The patch of target covered by this nanobody is almost entirely helical. It has a greasy middle, where an aromatic ring and a leucine are exposed, and a rim of polar and charged side chains that includes a prominent acid. A good binder has to satisfy both parts at once. The target is the ribonuclease P protein component from Chlamydiifrater, possibly one domain of it; in bacteria, this protein helps a catalytic RNA trim precursor tRNAs. The structures were computed, and every effect on binding was read from how a prediction model scored the modelled interface, so nothing here was measured.

Target sequence: MSSFSLPKKFRILKRKQFLYTQRQGTCFRGRQALFYVTLSKKSSARLGITVSKKFGKAVARNSFKRKVREAFRHSRPSLPSCSIVVMPQSSSVMPSVQSLFDDFLNCIPKIKQMNLDSCSRNSTPDL

Starting nanobody sequence: QVQLQESGGGLVQAGGSLRLSCAASGNTSGIYIMGWYRQAPGKEREFVAAISKSGSTGYADSVKGRFTISRDNAKNTVYLQMNSLKPEDTAVYYCASLNPEYWGQGTQVTVSS

A model of the two together, with the target as the first chain:
Amino acid sequence: MSSFSLPKKFRILKRKQFLYTQRQGTCFRGRQALFYVTLSKKSSARLGITVSKKFGKAVARNSFKRKVREAFRHSRPSLPSCSIVVMPQSSSVMPSVQSLFDDFLNCIPKIKQMNLDSCSRNSTPDL
Amino acid sequence: QVQLQESGGGLVQAGGSLRLSCAASGNTSGIYIMGWYRQAPGKEREFVAAISKSGSTGYADSVKGRFTISRDNAKNTVYLQMNSLKPEDTAVYYCASLNPEYWGQGTQVTVSS
Repeated sequence: MSSFSLPKKFRILKRKQFLYTQRQGTCFRGRQALFYVTLSKKSSARLGITVSKKFGKAVARNSFKRKVREAFRHSRPSLPSCSIVVMPQSSSVMPSVQSLFDDFLNCIPKIKQMNLDSCSRNSTPDL
Repeated sequence: QVQLQESGGGLVQAGGSLRLSCAASGNTSGIYIMGWYRQAPGKEREFVAAISKSGSTGYADSVKGRFTISRDNAKNTVYLQMNSLKPEDTAVYYCASLNPEYWGQGTQVTVSS
């Protein structure tokens, strides 16, 4: 299996879900990236990645995507069912796979709090 | 090279507890993520828990609340405390490092009813 690919079942495939997550998702600031999260009824966490041209040239943007995918591959079995869109922070520092892995895992308590809040106030409808 | 050695497996009654250890030796300076996987007879190997050097942890839903992963960085050792064991926890438990990837030989855990 290519180290650059993530199976379709672990990717956000629908553009509407991707954009919804970026616009309406809860933002968690990691040490190395920003994480936009929405709750999902799917069987596993699913990943999207947004890297603007401001981050760098194509080589740098692709390097960021590869590192995020690798970190997600290792953290995914621990993650709740959700859609996660990841983007670089405004800093120019290229994150490491290790720091992104920690960021993913540190999101878990925050995502679980989203589930509790959704149940106690109102739920996000399916889109 | 890195060697991973599991210990602490055995036979335990349902509802009981067991603590697995995984000692890493060799050139361990590059290991950041360690975890536990298990394989029951006739099933694929499945994720159980992972821990980073900084202490971030993750668990499979099937073990959450019952199992606790921890590590002692000074000893290069990772532990899996398994409480409230069920017969469906019966499996060979493997210690692994991730990125770089190394695997232990596995230790049998058998939970009787």

Residues are numbered sequentially along each chain, not by an antibody scheme.

In the starting design, the binder's first loop, CDR1, placed Tyr32 against the target's Gln98 and Asp102, with a hydrogen bond to Asp102, and Ile33 against Phe101. Three CDR2 serines, Ser52, Ser54 and Ser56, all hydrogen-bonded to Asp102. Ser52 also packed on Phe101, while Ser56 reached Asn106 and Leu105. In CDR3, Leu98 rested on His74. From the framework, Phe47 packed on Pro77 and Ser78, and Lys64 sat near the target's Lys112, a pairing of like charges. This was the first incumbent, the design each new one had to beat.

## Design 1: four positions across three loops

The mutations were isoleucine 33 to leucine, serine 52 to threonine, serine 54 to arginine and asparagine 99 to serine. With all four, the binder was likely much looser than the incumbent, which stayed in place. Ile33 had packed on Phe101, Ser52 and Ser54 had bonded to Asp102, and Asn99 in CDR3 had only grazed Glu70, His74 and Val97. The model found no placement of the new version it could trust, so its contacts can't be compared. Disturbing the Phe101 and Asp102 contacts together may have cost too much, but the set doesn't show which mutation mattered.

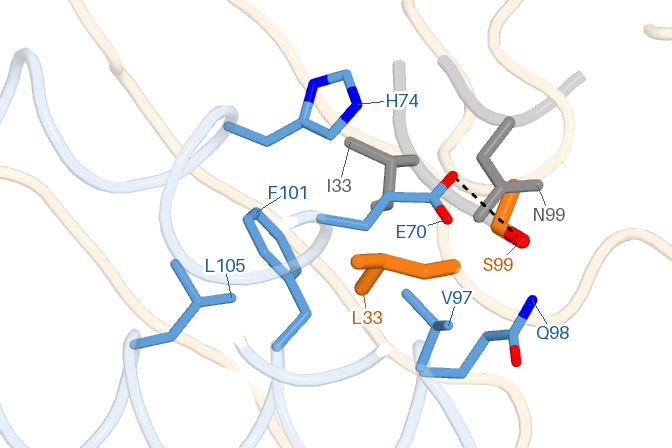
Close-up of isoleucine 33 to leucine and asparagine 99 to serine, with the old side chains in gray, the new ones in orange and target residues including Phe101, His74 and Glu70 in blue. Dashes in these pictures mark polar contacts in a single prediction; the text goes by what most predictions agree on, which may be fewer bonds.

## Design 2: tyrosines in CDR1 and CDR3

Here isoleucine 33 became tyrosine, serine 54 asparagine, tyrosine 59 asparagine and leucine 98 tyrosine. I'd call the combination a clear loser for binding the target, as predicted, and the incumbent was kept. Before the change, Ile33 covered Phe101, Ser54 bonded to Asp102, Leu98 packed on His74, and Tyr59, late in CDR2, brushed Pro77 and Ser78. None of these contacts could be followed into the new version, because its docking was too uncertain. Two bulkier, more polar side chains at 33 and 98 may have fitted poorly where compact greasy ones had been, though the four changes can't be separated.

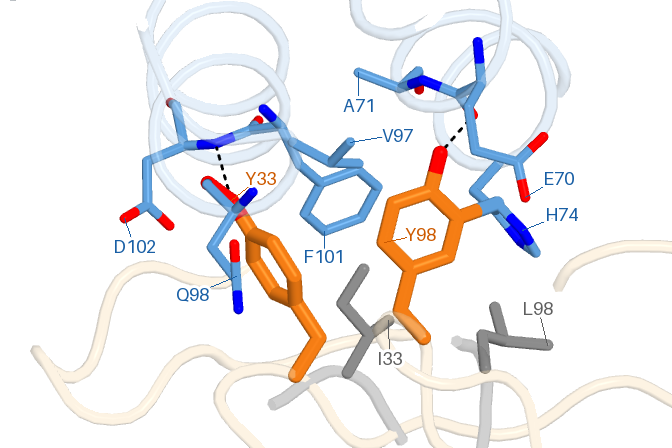
Close-up of isoleucine 33 to tyrosine and leucine 98 to tyrosine, near the target's Phe101, His74 and Gln98.

## Design 3: around the acid, plus CDR3

This design combined tyrosine 32 to phenylalanine, serine 54 to valine, serine 56 to threonine and leucine 98 to glutamate. Together they were expected to lower affinity for the target by a large margin, so the incumbent was unchanged. Tyr32, Ser54 and Ser56 had all hydrogen-bonded to the target's Asp102, and Leu98 had packed on His74. Phenylalanine and valine have no side-chain group able to make such a bond, which is a plausible part of the loss. The model gave no dependable pose, so that remains an inference about the set and not a verdict on any one member.

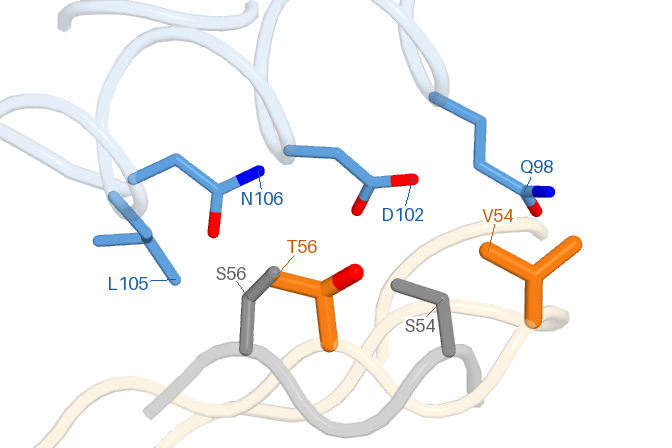
Close-up of serine 56 to threonine and serine 54 to valine, near the target's Asp102, Leu105 and Asn106.

## Design 4: position 56 alone

A single mutation, serine 56 to histidine, was tried in CDR2. With it made, binding to the target was likely to be much poorer, and the incumbent stood. Ser56 had been busy for a small residue: it hydrogen-bonded to the target's Asp102 and Asn106 and packed on Asp102 and Leu105. No reliable arrangement emerged for His56. The larger ring probably could not take over the serine's place in this setting, and here, at least, no other mutation shared the blame.

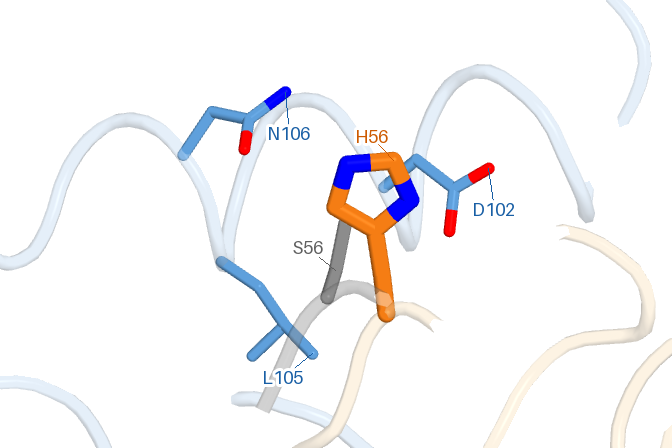
Close-up of serine 56 to histidine, near the target's Asp102, Leu105 and Asn106.

## Design 5: greasier side chains and a new acid

Tyrosine 32 to phenylalanine, serine 52 to leucine, threonine 57 to glutamate and tyrosine 59 to valine were made together. Per the model, the set probably impaired recognition of the target severely, and the incumbent remained. Tyr32 and Ser52 had each paired packing with a hydrogen bond to Asp102, while Thr57 skimmed Leu105 and Ile108 and Tyr59 skimmed Pro77 and Ser78. The new version had no credible pose. Phenylalanine and leucine can pack but cannot make side-chain hydrogen bonds, so Asp102 may have been left poorly satisfied.

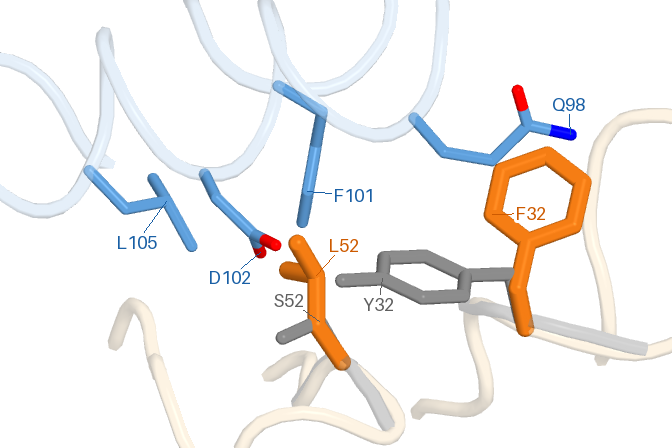
Close-up of serine 52 to leucine and tyrosine 32 to phenylalanine, laid onto the earlier design's pose, near the target's Phe101, Asp102 and Gln98.

## Design 6: four changes within CDR2

The mutations were serine 52 to threonine, serine 54 to glutamine, threonine 57 to tyrosine and glycine 58 to valine. In this variant, the interaction with the target was predicted to be greatly weakened, and the incumbent held. Ser52 and Ser54 had bonded to Asp102. Thr57 and Gly58 had lain close to Leu105 and Ile108, with Gly58 also near Ser78, but neither made firm contact. Once again the model could not settle on a binding arrangement. All four replacements were larger than the originals, so crowding is a reasonable suspicion, without pointing to one residue.

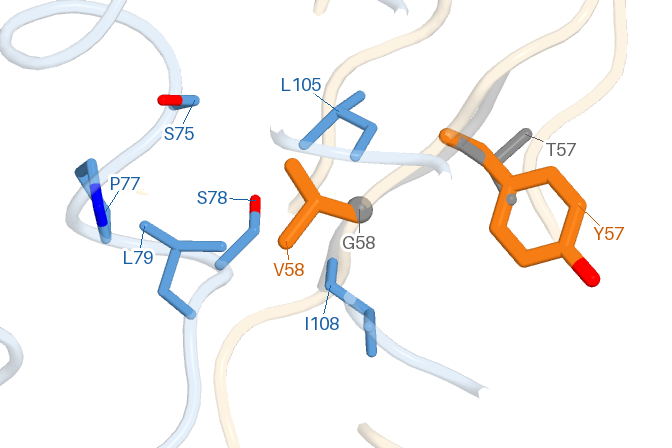
Close-up of glycine 58 to valine and threonine 57 to tyrosine, laid onto the earlier design's pose, near the target's Leu105, Ile108 and Ser78.

## Design 7: position 57 alone

Threonine 57 to aspartate was the only mutation, late in CDR2. The binder was likely tighter than the incumbent, and this design took its place. The local contacts hardly explain that: both Thr57 and Asp57 merely brushed the target's Leu105 and Ile108. The visible gain was elsewhere, where the binder's unchanged Asn99 now hydrogen-bonded to Glu70. That bond may have helped, but why a change at 57 should bring it about is unclear.

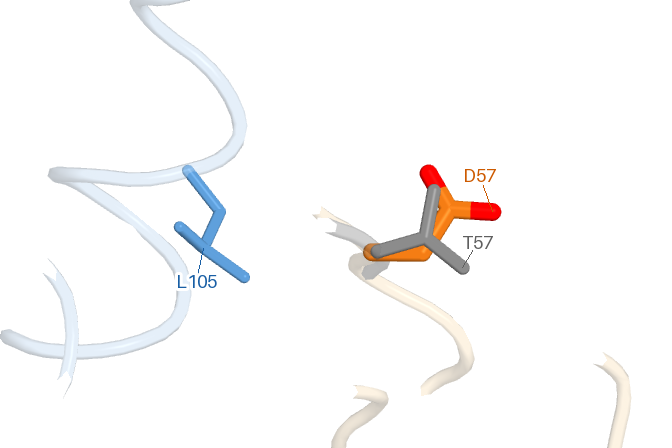
Close-up of threonine 57 to aspartate, near the target's Leu105.

## Design 8: CDR3 changes with threonine at 57

Glycine 30 to serine, aspartate 57 to threonine, leucine 98 to phenylalanine and asparagine 99 to serine were combined. I'd call the set a loser for binding the target on the model's evidence, and the incumbent, with Asp57, was retained. Yet the contacts looked much the same. Ser30 was no more engaged than Gly30, Thr57 still only grazed Leu105 and Ile108, Phe98 packed on His74 as Leu98 had, and Ser99 kept the hydrogen bond to Glu70. Nothing in these contacts accounts for the drop.

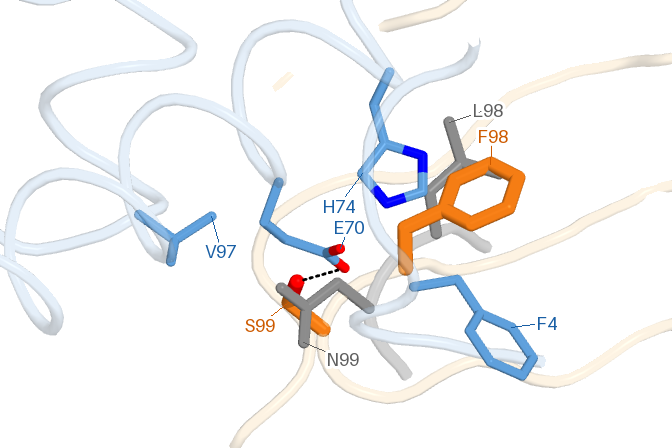
Close-up of asparagine 99 to serine and leucine 98 to phenylalanine, near the target's Glu70, His74 and Val97.

## Design 9: position 56 in the new background

Serine 56 to histidine was made alone again, this time beside Asp57. It was expected to lower affinity for the target, and the incumbent kept Ser56. Now the model did offer a pose to compare. His56 still packed on the target's Asp102 and Leu105, but Ser56's hydrogen bonds to Asp102 and Asn106 were gone, as was the one between the binder's Asn99 and Glu70. The likeliest reason is that packing alone did not make up for the lost polar contacts.

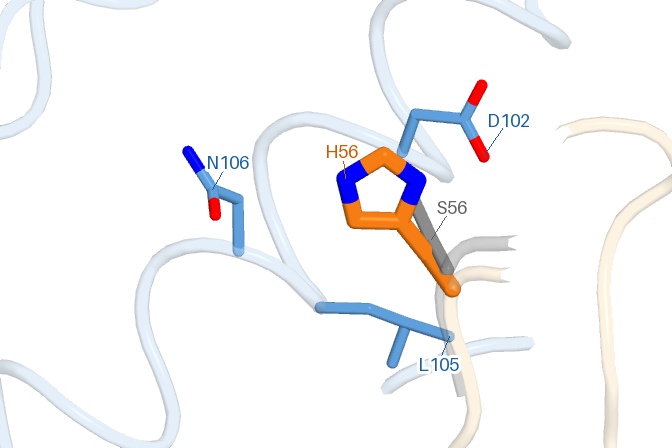
Close-up of serine 56 to histidine, near the target's Asp102, Leu105 and Asn106.

## Design 10: proline in CDR1, with changes in CDR2 and CDR3

Isoleucine 33 to proline, glycine 58 to lysine, leucine 98 to isoleucine and asparagine 99 to threonine came together. With these made, binding to the target was likely to be far poorer, so none was carried forward. The incumbent had Ile33 on Phe101, Leu98 on His74, Asn99 bonded to Glu70, and Gly58 just touching Ser78, Leu105 and Ile108. The model lost confidence in where the new version sat. Putting a long, charged lysine in place of glycine near Leu105 and Ile108 looks like one possible cause, but the other three changes are just as open to suspicion.

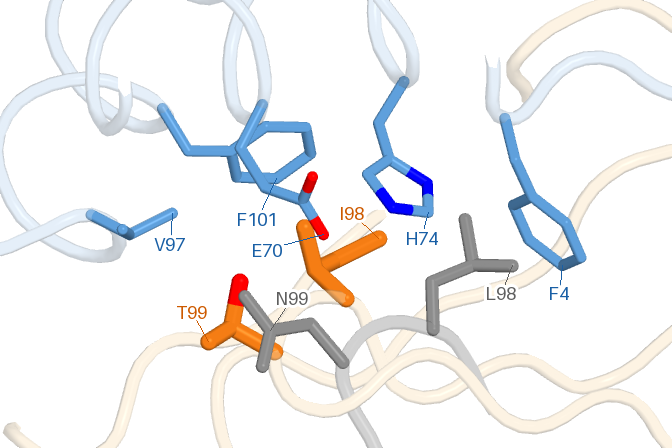
Close-up of leucine 98 to isoleucine and asparagine 99 to threonine, near the target's His74, Glu70 and Phe101.

## Design 11: CDR1 and the acid-facing side of CDR2

This design joined glycine 30 to serine, isoleucine 33 to proline, serine 54 to arginine and serine 56 to histidine. Per the model, the combination probably enhanced recognition of the target, and it became the incumbent. Ser30 gained a hydrogen bond to Gln98, and Pro33 still packed on Phe101. Arg54 packed on the target's Asp102 and Arg31, with its backbone bonding to Asp102, while His56 shifted to Leu105 and Asn106. Tyr32 gave up its side-chain contacts with Gln98 and Asp102 and made a backbone bond to Gln98. Ser52 now packed on Asp102 too, and Asn99 on Val97. Arginine's positive charge plausibly suits Asp102, despite sitting near the like-charged Arg31, but the gain belongs to the set.

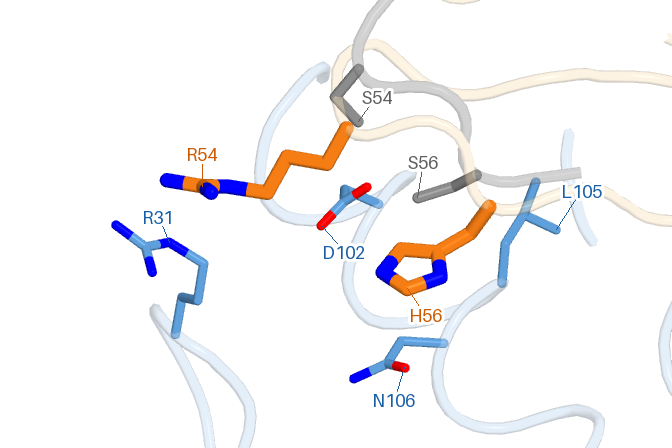
Close-up of serine 56 to histidine and serine 54 to arginine, near the target's Arg31, Asp102, Leu105 and Asn106.

## Design 12: the residues over the greasy center

Proline 33 to threonine, isoleucine 51 to leucine, serine 52 to glycine and tyrosine 59 to histidine were introduced. In this variant, the interaction with the target was predicted to be badly weakened, and the incumbent survived. Pro33 had packed on Phe101, and Ser52 on Phe101 and Asp102 with a hydrogen bond to the acid. Ile51 had only brushed Phe101 and Leu105, and Tyr59 Pro77 and Ser78. No convincing pose came back. Glycine has no side chain with which to replace Ser52's contacts, which may be part of the story.

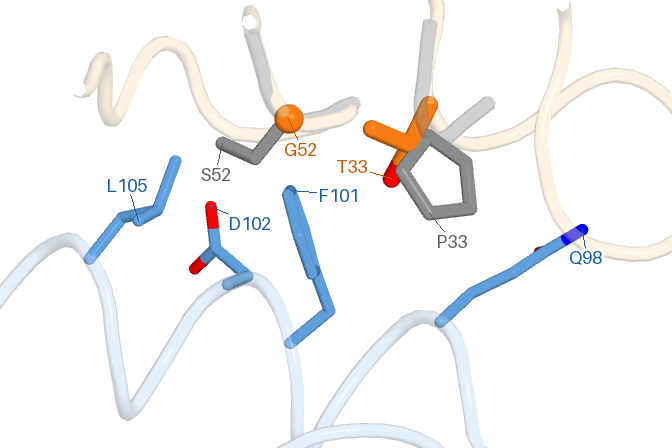
Close-up of serine 52 to glycine and proline 33 to threonine, laid onto the earlier design's pose, near the target's Phe101, Asp102 and Gln98.

## Design 13: threonine at 57, alone

Only aspartate 57 to threonine was made, in CDR2. The binder was likely on par with the incumbent, which kept Asp57. Either side chain merely skimmed the target's Leu105 and Ile108. With so little contact in both cases, it is plausible that the choice mattered little in this background, even though the opposite swap had been favored in an earlier one.

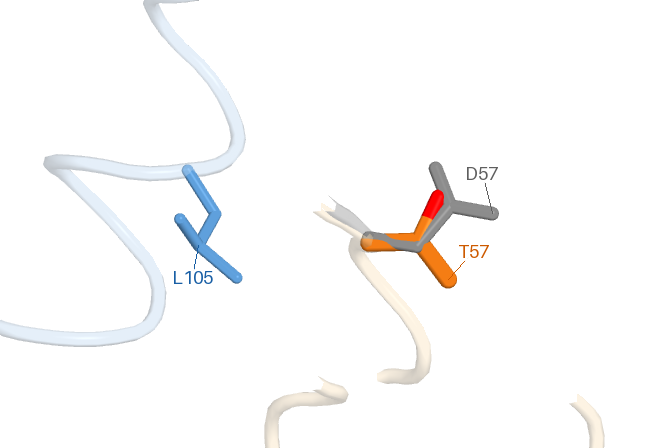
Close-up of aspartate 57 to threonine, near the target's Leu105.

## Design 14: position 33 alone

Proline 33 to tyrosine was the sole mutation, in CDR1. I'd call it a heavy loser for binding the target, going by the prediction, and Pro33 stayed. Proline had packed on the target's Phe101, whereas the tyrosine version gave no pose worth trusting. Tyrosine is aromatic and could in principle suit another ring, so its much greater size is the more likely problem.

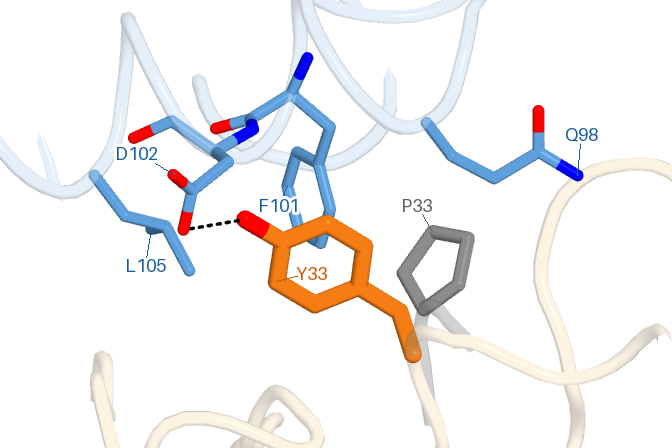
Close-up of proline 33 to tyrosine, near the target's Phe101, Gln98 and Asp102.

## Design 15: histidine at 50, with three companions

Isoleucine 31 to serine, alanine 50 to histidine, aspartate 57 to threonine and tyrosine 59 to aspartate were made together. The set was expected to raise affinity for the target, and it became the incumbent. Ala50 had only grazed Phe101 and Leu105. His50 packed on both, as well as on Ser75 and Ser78, and its side chain hydrogen-bonded to Ser78 and to the backbone of His74. Ser31 now brushed Gln98, while positions 57 and 59 touched the target as lightly as before.

Elsewhere in the binder, Pro33 added packing on Gln98, Leu98 added Phe101, and Asn99 made a backbone bond to Gln98. The bonds from Ser30 and Tyr32 to Gln98 disappeared. Histidine's mix of ring and polar groups probably suits this partly greasy, partly polar spot, though it was not tested alone.

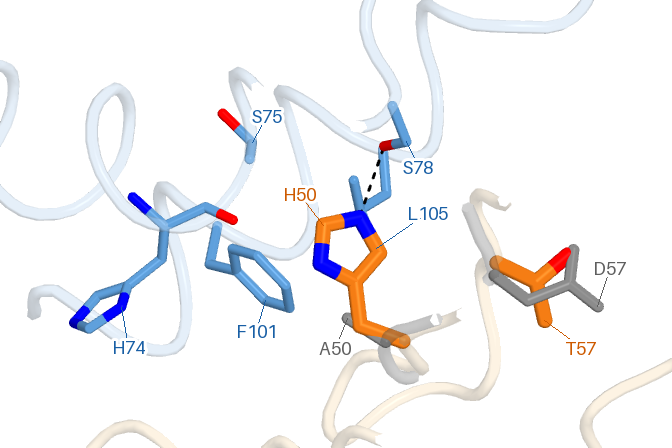
Close-up of alanine 50 to histidine and aspartate 57 to threonine, near the target's His74, Ser75, Ser78, Phe101 and Leu105.

## Design 16: the glycine at 55

Glycine 55 to aspartate was made alone in CDR2. With it in place, binding to the target was likely to be much poorer, and the glycine was kept. Gly55 had done no more than brush the target's Asp102, and the aspartate version had no dependable pose. A second negative charge close to that acid would be expected to repel it, which fits the result.

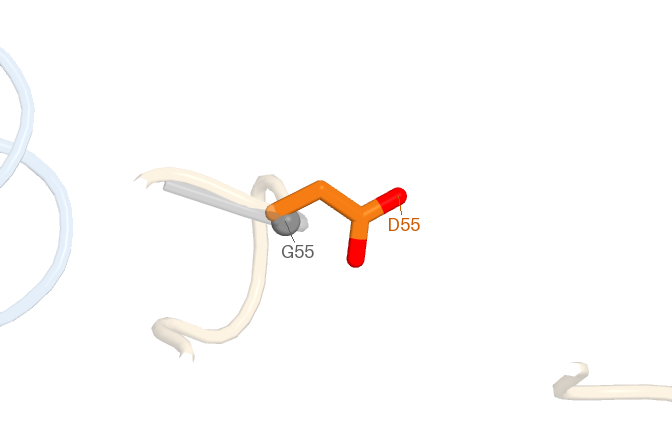
Close-up of glycine 55 to aspartate, laid onto the earlier design's pose, with no target residue close enough to be drawn.

## Design 17: position 52 alone

The one mutation was serine 52 to arginine, in CDR2. Per the model, it probably impaired recognition of the target severely, leaving the incumbent with Ser52. That serine had packed on Phe101 and Asp102 and hydrogen-bonded to the acid. Arginine's charge should suit Asp102, so its bulk is the likelier trouble at this spot, although the lack of a trustworthy pose leaves that unconfirmed.

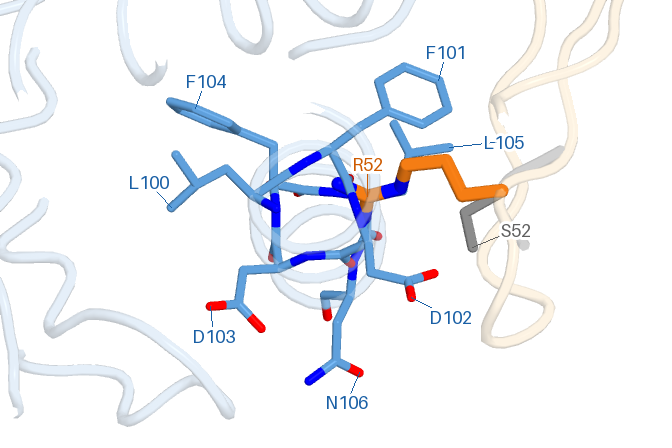
Close-up of serine 52 to arginine, laid onto the earlier design's pose, near the target's Phe101, Asp102 and Leu105.

## Design 18: position 98 alone

Leucine 98 to phenylalanine was made in CDR3. In this variant, the interaction with the target was predicted to be preserved, and the incumbent kept its leucine. Both side chains packed on the target's His74 and Phe101. The backbone hydrogen bond from position 98 to His74 was no longer present with phenylalanine, yet the overall prediction barely moved. Either greasy side chain seems able to cover this spot.

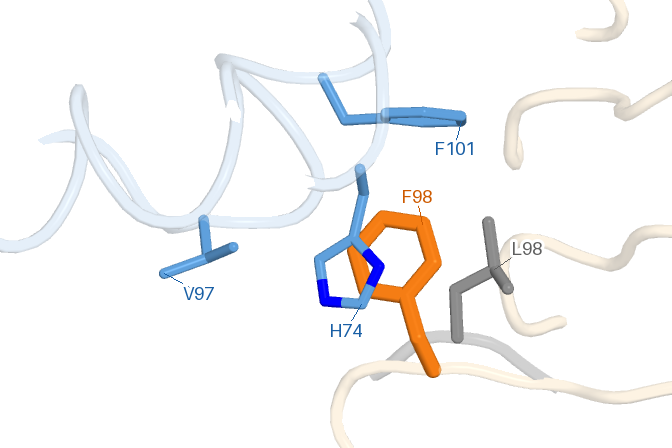
Close-up of leucine 98 to phenylalanine, near the target's His74, Phe101 and Val97.

## Design 19: position 31 alone

Serine 31 to glutamine was the only mutation, in CDR1. The binder was likely about as tight as the incumbent, and Ser31 stayed. Serine and glutamine are both polar, and each only brushed the target's Gln98, so a small effect is unsurprising.

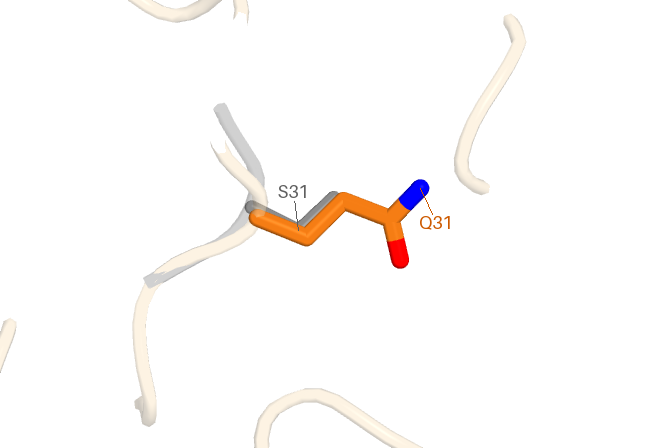
Close-up of serine 31 to glutamine, with no target residue close enough to be drawn.

## The overall best

The best of the series was the design that brought in His50 together with Ser31, Thr57 and Asp59, on top of Ser30, Pro33, Arg54 and His56. It was predicted to bind far better than the starting nanobody, with a confidently modelled interface.

Final nanobody sequence: QVQLQESGGGLVQAGGSLRLSCAASGNTSSSYPMGWYRQAPGKEREFVAHISKRGHTGDADSVKGRFTISRDNAKNTVYLQMNSLKPEDTAVYYCASLNPEYWGQGTQVTVSS

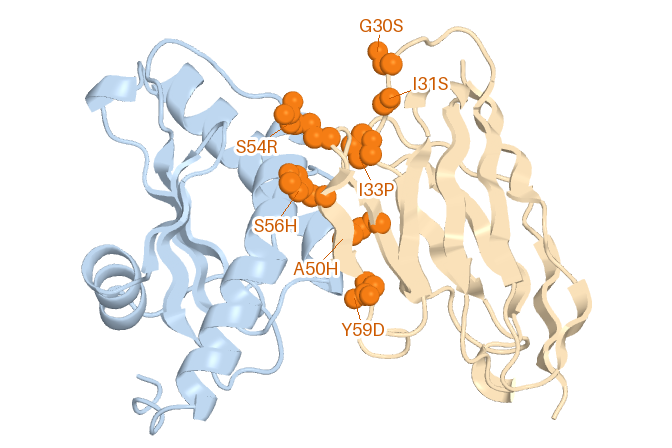
The whole final complex, with the target in pale blue, the binder in pale orange and the side chains that differ from the start shown as orange spheres.

## What this target wants from a binder

The predictions favor a compact, nonpolar residue at position 33, over the target's Phe101. Isoleucine and proline both served in incumbents. Tyrosine failed alone, while leucine and threonine failed only in company, so the case against those two is weaker.

Near Asp102, they favor keeping Ser52, which packs and hydrogen-bonds in a tight space. Arginine there failed alone, and threonine, leucine and glycine were each part of losing sets. Gly55 is best left alone, since adding an acid beside Asp102 was costly. Arg54 offers a suitable opposite charge, but it appeared in one losing set as well as a winning one.

Position 56 depends on its surroundings. Histidine lost twice as a lone replacement for serine, then was carried forward alongside Ser30, Pro33 and Arg54. It is safer to treat those as a group than to move His56 by itself.

At position 50, a side chain that can both pack and hydrogen-bond looks valuable. His50 reaches His74, Ser75, Ser78, Phe101 and Leu105, though its own share of the gain was never isolated. At 98, a greasy side chain is favored for His74 and Phe101: leucine and phenylalanine came out level in the final background, while tyrosine, glutamate and isoleucine appeared only in losing sets. Next to it, Asn99 packs on Val97 and Gln98 and adds a backbone bond to Gln98; serine and threonine there also lost only in company.

Positions 31 and 57 touch the target lightly and look more tolerant, although aspartate at 57 did help in the earliest background. Phe47, on Pro77 and Ser78, was never varied, so its importance is only suggested by its contacts. Nor was Lys64, whose positive charge still sits near the target's Lys112 and could be worth testing. Above all, the predictions warn against extra bulk at 33 and 52, and against negative charge beside Asp102.